The target is ribosome recycling factor from Vibrio.
Target sequence: MSKNKITVPLPSLIHRIGGENAKRAKSIALQHQAELKRIRRSRNWQVAADFENLRAFSAALIERDHETYLFIIKKIDERVETLREQHLPMSEQLSALILANPNITLAELMERTNCTLAQARTARFEADIM
Starting binder sequence: HVSIKEIERIQKAIKELDFYIQDGLEEIEDTEKEGKEEGNEEDKKDVEFDKFLVEQDRAKRKTLKILLALLQ
The structures and the effects on binding described here are all computed from modelled interfaces; none is measured.

Q: Is F19->A/Y20->A/D46->N expected to increase the affinity of the binder for the target?
A: No; a decrease is expected, so the parent sequence, meaning the best design so far, stays as it is. In the parent, F19 on helix 1 packs against the target's I14, G19, K23 and W45, and Y20 beside it covers I14. On helix 2, D46 forms salt bridges with the target's R40 and R41. The variant gives no reliable modelled pose, so its new contacts are unknown. Probably the two alanines are too small to fill the space the rings leave, while asparagine gives up a charge; the three effects can't be separated.

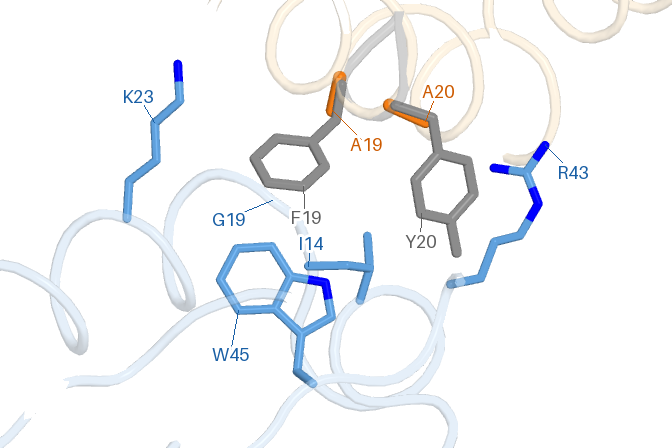
F19->A and Y20->A laid onto the parent's pose, old side chains gray, new ones orange, and the target's I14, G19, K23, R43 and W45 blue. These views use one predicted model apiece and draw its polar contacts as dashes; the text goes by what most predictions agree on, which may be fewer bonds.

Q: True or false: with E16->L/F19->H/E42->W, the binder no longer binds the target as well as the parent sequence.
A: True, it is predicted to bind less well, and the parent is kept. E16 on helix 1 hydrogen-bonds to the target's H15 and packs on it. E42, at helix 2, pairs its charge with the target's R41 and also reaches R41 through its own backbone. No dependable pose emerges for the variant. A likely factor is lost charge, since neither leucine nor tryptophan can form a salt bridge, but the swap at F19 may matter as much.

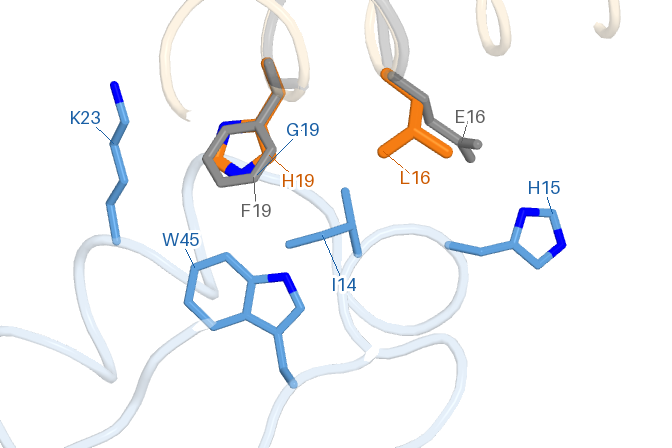
E16->L and F19->H laid onto the parent's pose, with the target's I14, H15, G19, K23 and W45.

Q: How's binding affected by F19->Y/F49->E?
A: Negatively, by prediction; the parent sequence stands. F49 on helix 2 packs on the target's R41 and S42. Tyrosine keeps the ring at 19 and adds only a hydroxyl, while glutamate at 49 swaps a ring for a negative charge. That charge might look welcome near R41, yet the variant falls behind. Perhaps the ring's bulk at 49 is worth more than a charge there, though the change at 19 could also be to blame. The model is unsure of the new pose.

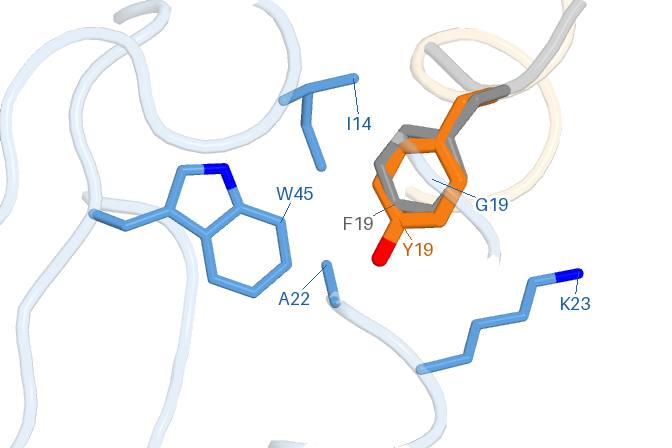
F19->Y, with the target's I14, G19, A22, K23 and W45.

Q: With respect to the target, would you kindly let me know whether the F19->T/D43->Y variant is predicted to be an improvement on the parent sequence?
A: No, a step backward is predicted, and neither mutation is carried forward. F19 loses its ring to a small, partly polar threonine. On helix 2, D43 has a salt bridge with the target's R40, which an uncharged tyrosine can't replace. Either loss could plausibly account for the drop. The variant's own contacts can't be read with confidence.

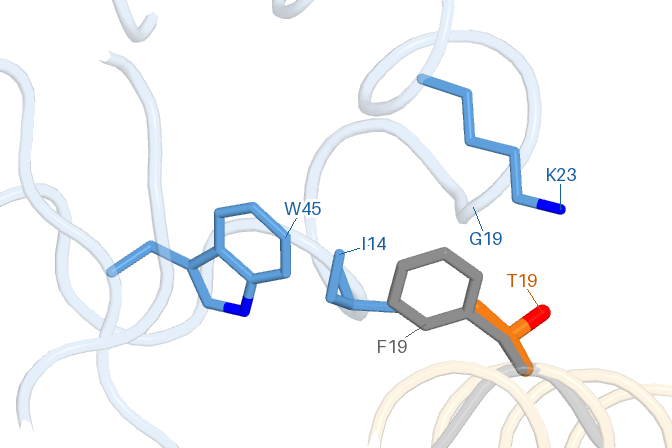
F19->T laid onto the parent's pose, with the target's I14, G19, K23 and W45.

Q: Would the E16->H/D50->I variant bind the target better or worse than the parent sequence?
A: Worse than the reference, according to the prediction, so the parent holds. This time F19 is untouched. E16 gives up its acid next to the target's H15, and D50 on helix 2 gives up its salt bridge with the target's R38. Isoleucine has no charge to offer an arginine, which may be part of the reason. Again the modelled placement is too uncertain to show what replaces these contacts.

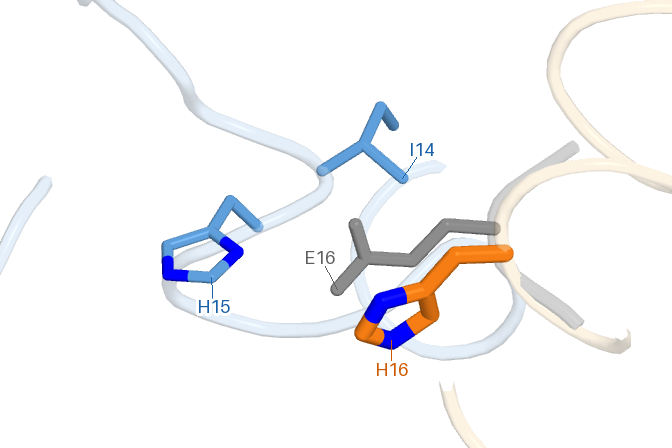
E16->H, with the target's I14 and H15.

Q: What's F19->M/D50->E/L53->Q likely to do to binding?
A: Likely diminish it, the prediction says; the parent sequence remains. Methionine is greasy and flexible but has no ring. Glutamate keeps the charge of D50 on a longer side chain, so lost charge can't be the explanation at that position. L53, further along helix 2, packs on the target's R43, and glutamine makes that spot polar. With no trustworthy pose, the three mutations can't be told apart.

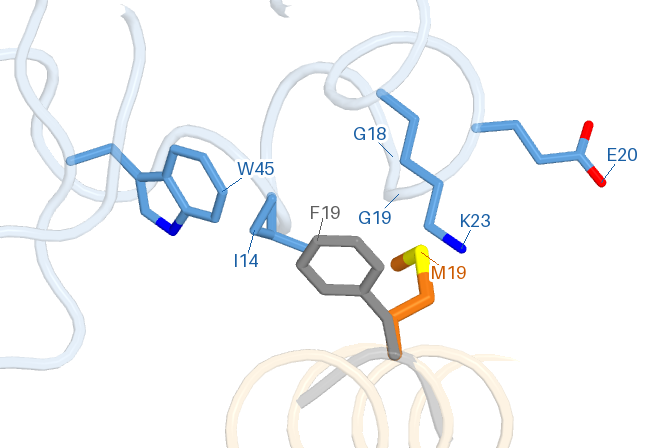
F19->M laid onto the parent's pose, with the target's I14, G18, G19, E20, K23 and W45.

Q: Is F19->E/K45->Q/F49->Q expected to increase the affinity of the binder for the target?
A: No; a decrease is expected, and the parent is unchanged. Two aromatic rings disappear together: F19 from its place against I14, G19, K23 and W45 of the target, and F49 from R41 and S42. K45 on helix 2, which packs on the target's R41, is shortened and loses its charge. Swapping hydrophobic bulk for polar groups probably costs packing, although the uncertain pose leaves that untested.

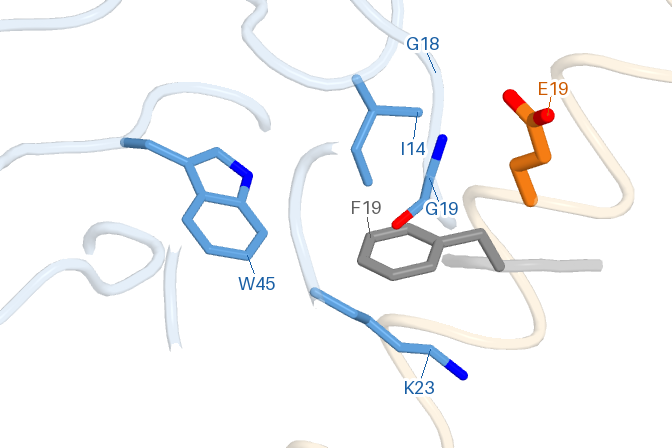
F19->E, with the target's I14, G18, G19, K23 and W45.

Q: True or false: with K5->R/K44->A, the binder no longer binds the target as well as the parent sequence.
A: False; it is predicted to bind just as well. K5 lies near the start of helix 1 and K44 on helix 2, and neither has a lasting contact with the target before or after the change. That likely explains the flat result. With nothing gained, the parent sequence is kept and both lysines stay.

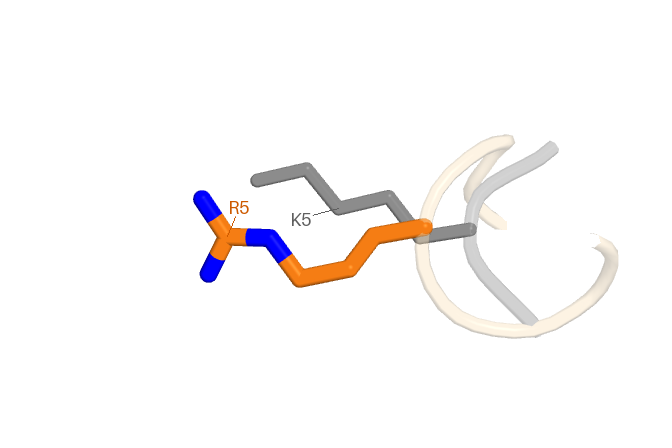
K5->R, with no target residue close enough to be drawn.

Q: How's binding affected by K12->A/E16->M/D57->W?
A: Negatively, the prediction suggests, so the parent stays. The side chain of K12 on helix 1 hydrogen-bonds to the backbone of the target's H15, and E16 meets the same histidine. D57, late in helix 2, has a salt bridge with the target's R43. All three replacements are uncharged, so lost polar and charged pairing is a reasonable suspect. Which loss counts most is unclear, as the variant has no reliable pose.

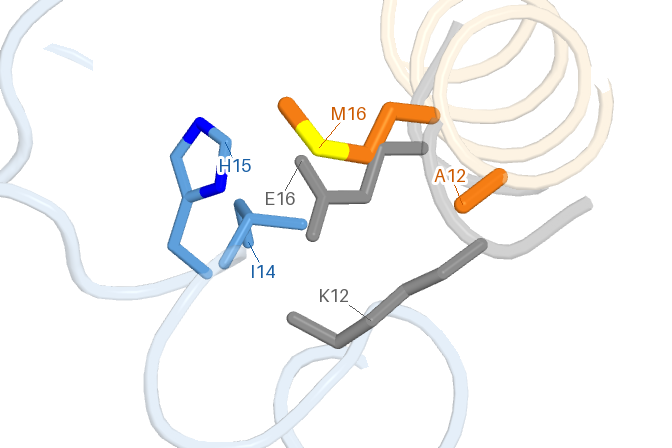
K12->A and E16->M, with the target's I14 and H15.

Q: With respect to the target, would you kindly let me know whether the E16->L/Y20->V/D50->E variant is predicted to be an improvement on the parent sequence?
A: No, a step backward is predicted, and the parent sequence is retained. Leucine removes the acid that meets H15 of the target, valine puts a much smaller side chain over the target's I14, and glutamate lengthens the acid facing R38. Valine may simply be too small to cover I14 well, but the company it keeps here, and the doubtful pose, prevent a firm verdict.

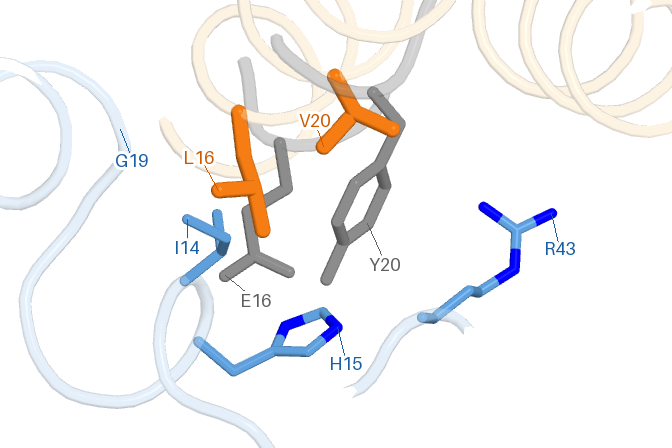
E16->L and Y20->V, with the target's I14, H15, G19 and R43.

Q: Would the K15->G/Y20->L/F52->Q variant bind the target better or worse than the parent sequence?
A: Better than the reference, and by a large predicted margin, so it becomes the new parent, with all three mutations. K15 and F52 have no steady contact with the target before or after. L20 still packs on the target's I14 and now reaches W45. F19 adds A22 and K26 of the target to its contacts, while E16 shifts from H15 to I14 and D23 on helix 1 loses a salt bridge with R38. Leucine's purely hydrophobic side chain probably suits I14 and W45, but the changes at 15 and 52 can't be ruled out as contributors.

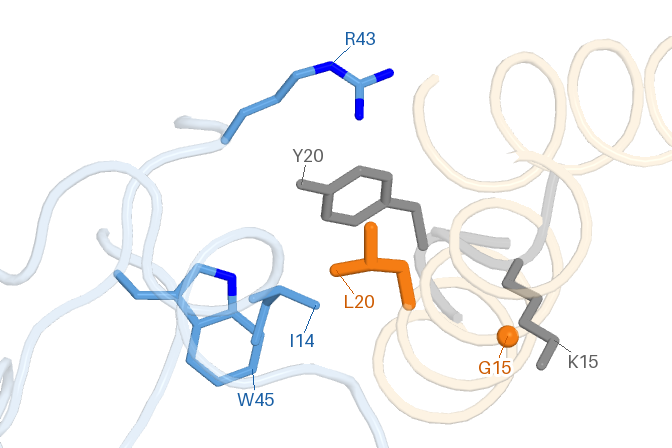
K15->G and Y20->L, with the target's I14, R43 and W45.

Q: What's D43->I/L53->Y likely to do to binding?
A: Likely diminish it, by prediction; the new parent is kept. D43 now only grazes the target's R40, and isoleucine makes no steady contact at all. L53 packs on R38 and R43 of the target; Y53 instead packs on R41, S42 and R43, and its side chain hydrogen-bonds to R41's backbone. Elsewhere, F19 loses K26, D46 loses its packing on R40, and F49 loses S42. These losses may outweigh what the tyrosine gains.

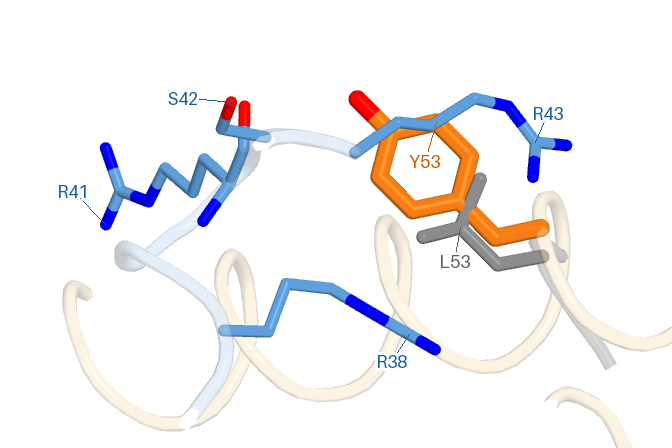
L53->Y, with the target's R38, R41, S42 and R43.

Q: Is D46->I/L53->E/D57->Y expected to increase the affinity of the binder for the target?
A: No; a large decrease is expected, and the parent sequence stands. D46 has salt bridges with the target's R40 and R41, and D57 has one with R43. Both acids become uncharged, while L53 becomes an acid. Moving a negative charge to 53 evidently doesn't make up for the rest, probably because two charge pairs are lost. The variant's pose is too unsettled to show more.

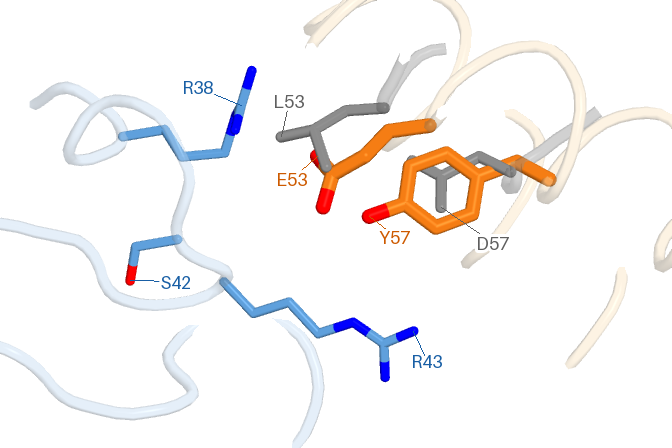
L53->E and D57->Y, with the target's R38, S42 and R43.

Q: True or false: with E16->D/G24->A, the binder no longer binds the target as well as the parent sequence.
A: False; it is predicted to bind better now, and both mutations pass into the new parent. D16 still packs on the target's I14, adds G18, and hydrogen-bonds through its side chain to the backbone of G19. A24 on helix 1 just grazes the target's R38, and D23 regains its salt bridge with R38. The price is K12's hydrogen bond to H15 and L20's packing on W45. The shorter acid seems to fit beside the glycines, though G24->A may share the credit.

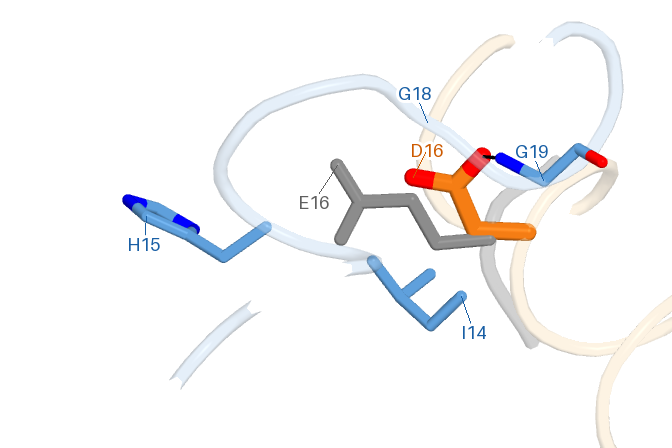
E16->D, with the target's I14, H15, G18 and G19.

Q: How's binding affected by S3->L/G35->Y/L53->Y?
A: Negatively, the prediction says, so the parent is unchanged. S3, in the loop before helix 1, and G35, at the far end of that helix, have no steady target contact before or after. Y53 packs on the target's R38 and R43 just as L53 does, and L20 even regains W45. The contacts don't explain the drop.

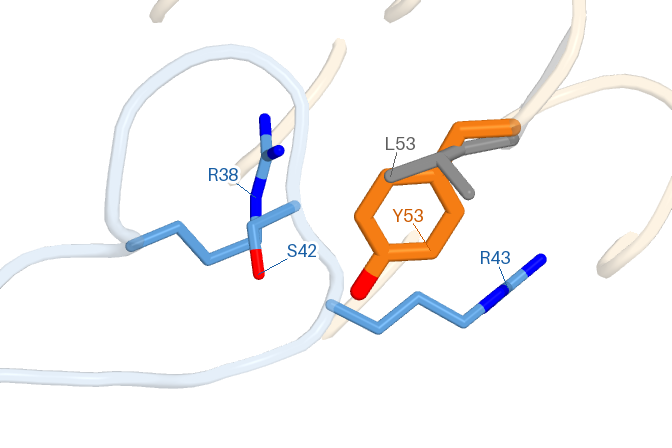
L53->Y, with the target's R38, S42 and R43.

Q: With respect to the target, would you kindly let me know whether the L20->F/D50->V/L53->M variant is predicted to be an improvement on the parent sequence?
A: No, a long step backward is predicted, and the parent sequence stays. F20 still packs on the target's I14, and M53 still packs on R38 and R43. V50, however, merely grazes R38, where D50 has a salt bridge. D23 also loses its salt bridge with R38, although E27 on helix 1 gains one, and D16 loses G18. The missing charge at 50 is a likely contributor, not a proven one.

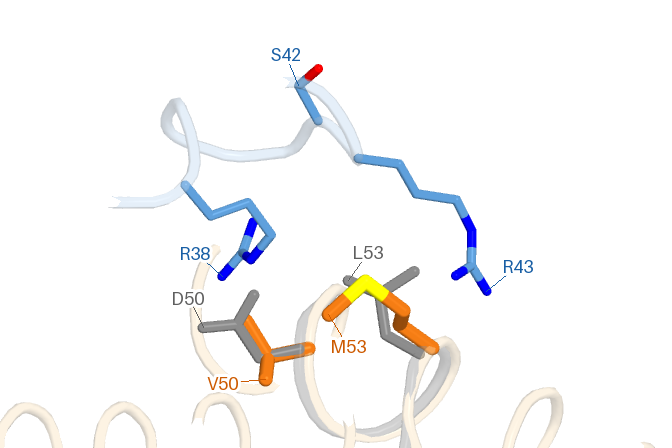
D50->V and L53->M, with the target's R38, S42 and R43.

Q: Which design is predicted to be best overall?
A: The E16->D/G24->A variant, which also carries K15->G, Y20->L and F52->Q. It is predicted to bind far better than the starting sequence.
Final binder sequence: HVSIKEIERIQKAIGDLDFLIQDALEEIEDTEKEGKEEGNEEDKKDVEFDKQLVEQDRAKRKTLKILLALLQ

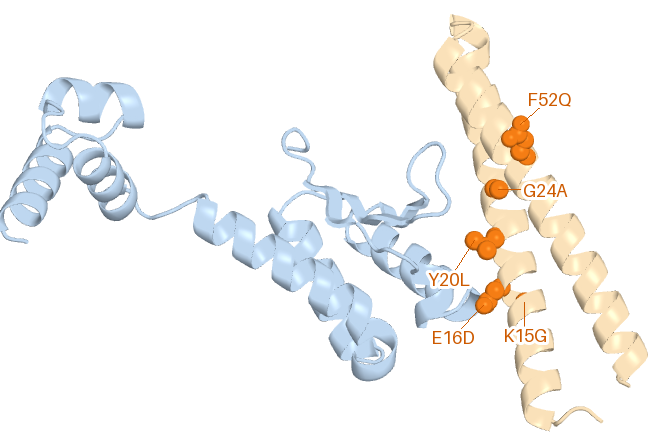
The whole final complex, target pale blue and binder pale orange, with the side chains that differ from the start as orange spheres.

Q: What does this target want from a binder?
A: The predictions favor two helices with different jobs. Helix 1 supplies hydrophobic cover: phenylalanine at 19 against the target's I14, G19, A22, K23, K26 and W45, and leucine at 20 on I14. Every replacement tried at 19 (A, H, Y, T, M, E) comes with a predicted loss, as do A, V and F at 20, though always alongside other mutations. At 16, a short acid beside G18 and G19 looks best; L, H and M all appear in weaker variants.

Helix 2 faces a row of arginines, R38, R40, R41 and R43, and the predictions favor acids at 42, 46, 50 and 57, helped by D23 from helix 1. Charge alone isn't enough: glutamate at 50 appears only in weaker variants. Nor does every position want an acid. Phenylalanine at 49 and leucine at 53 are better left alone, since E and Q at either, and Y or M at 53, accompany losses. What to avoid, then, is trimming or polarizing F19, neutralizing the acids that face the arginines, and putting acids where packing is needed. K60 sits near R43 with a like charge, an untested spot that may merit a change.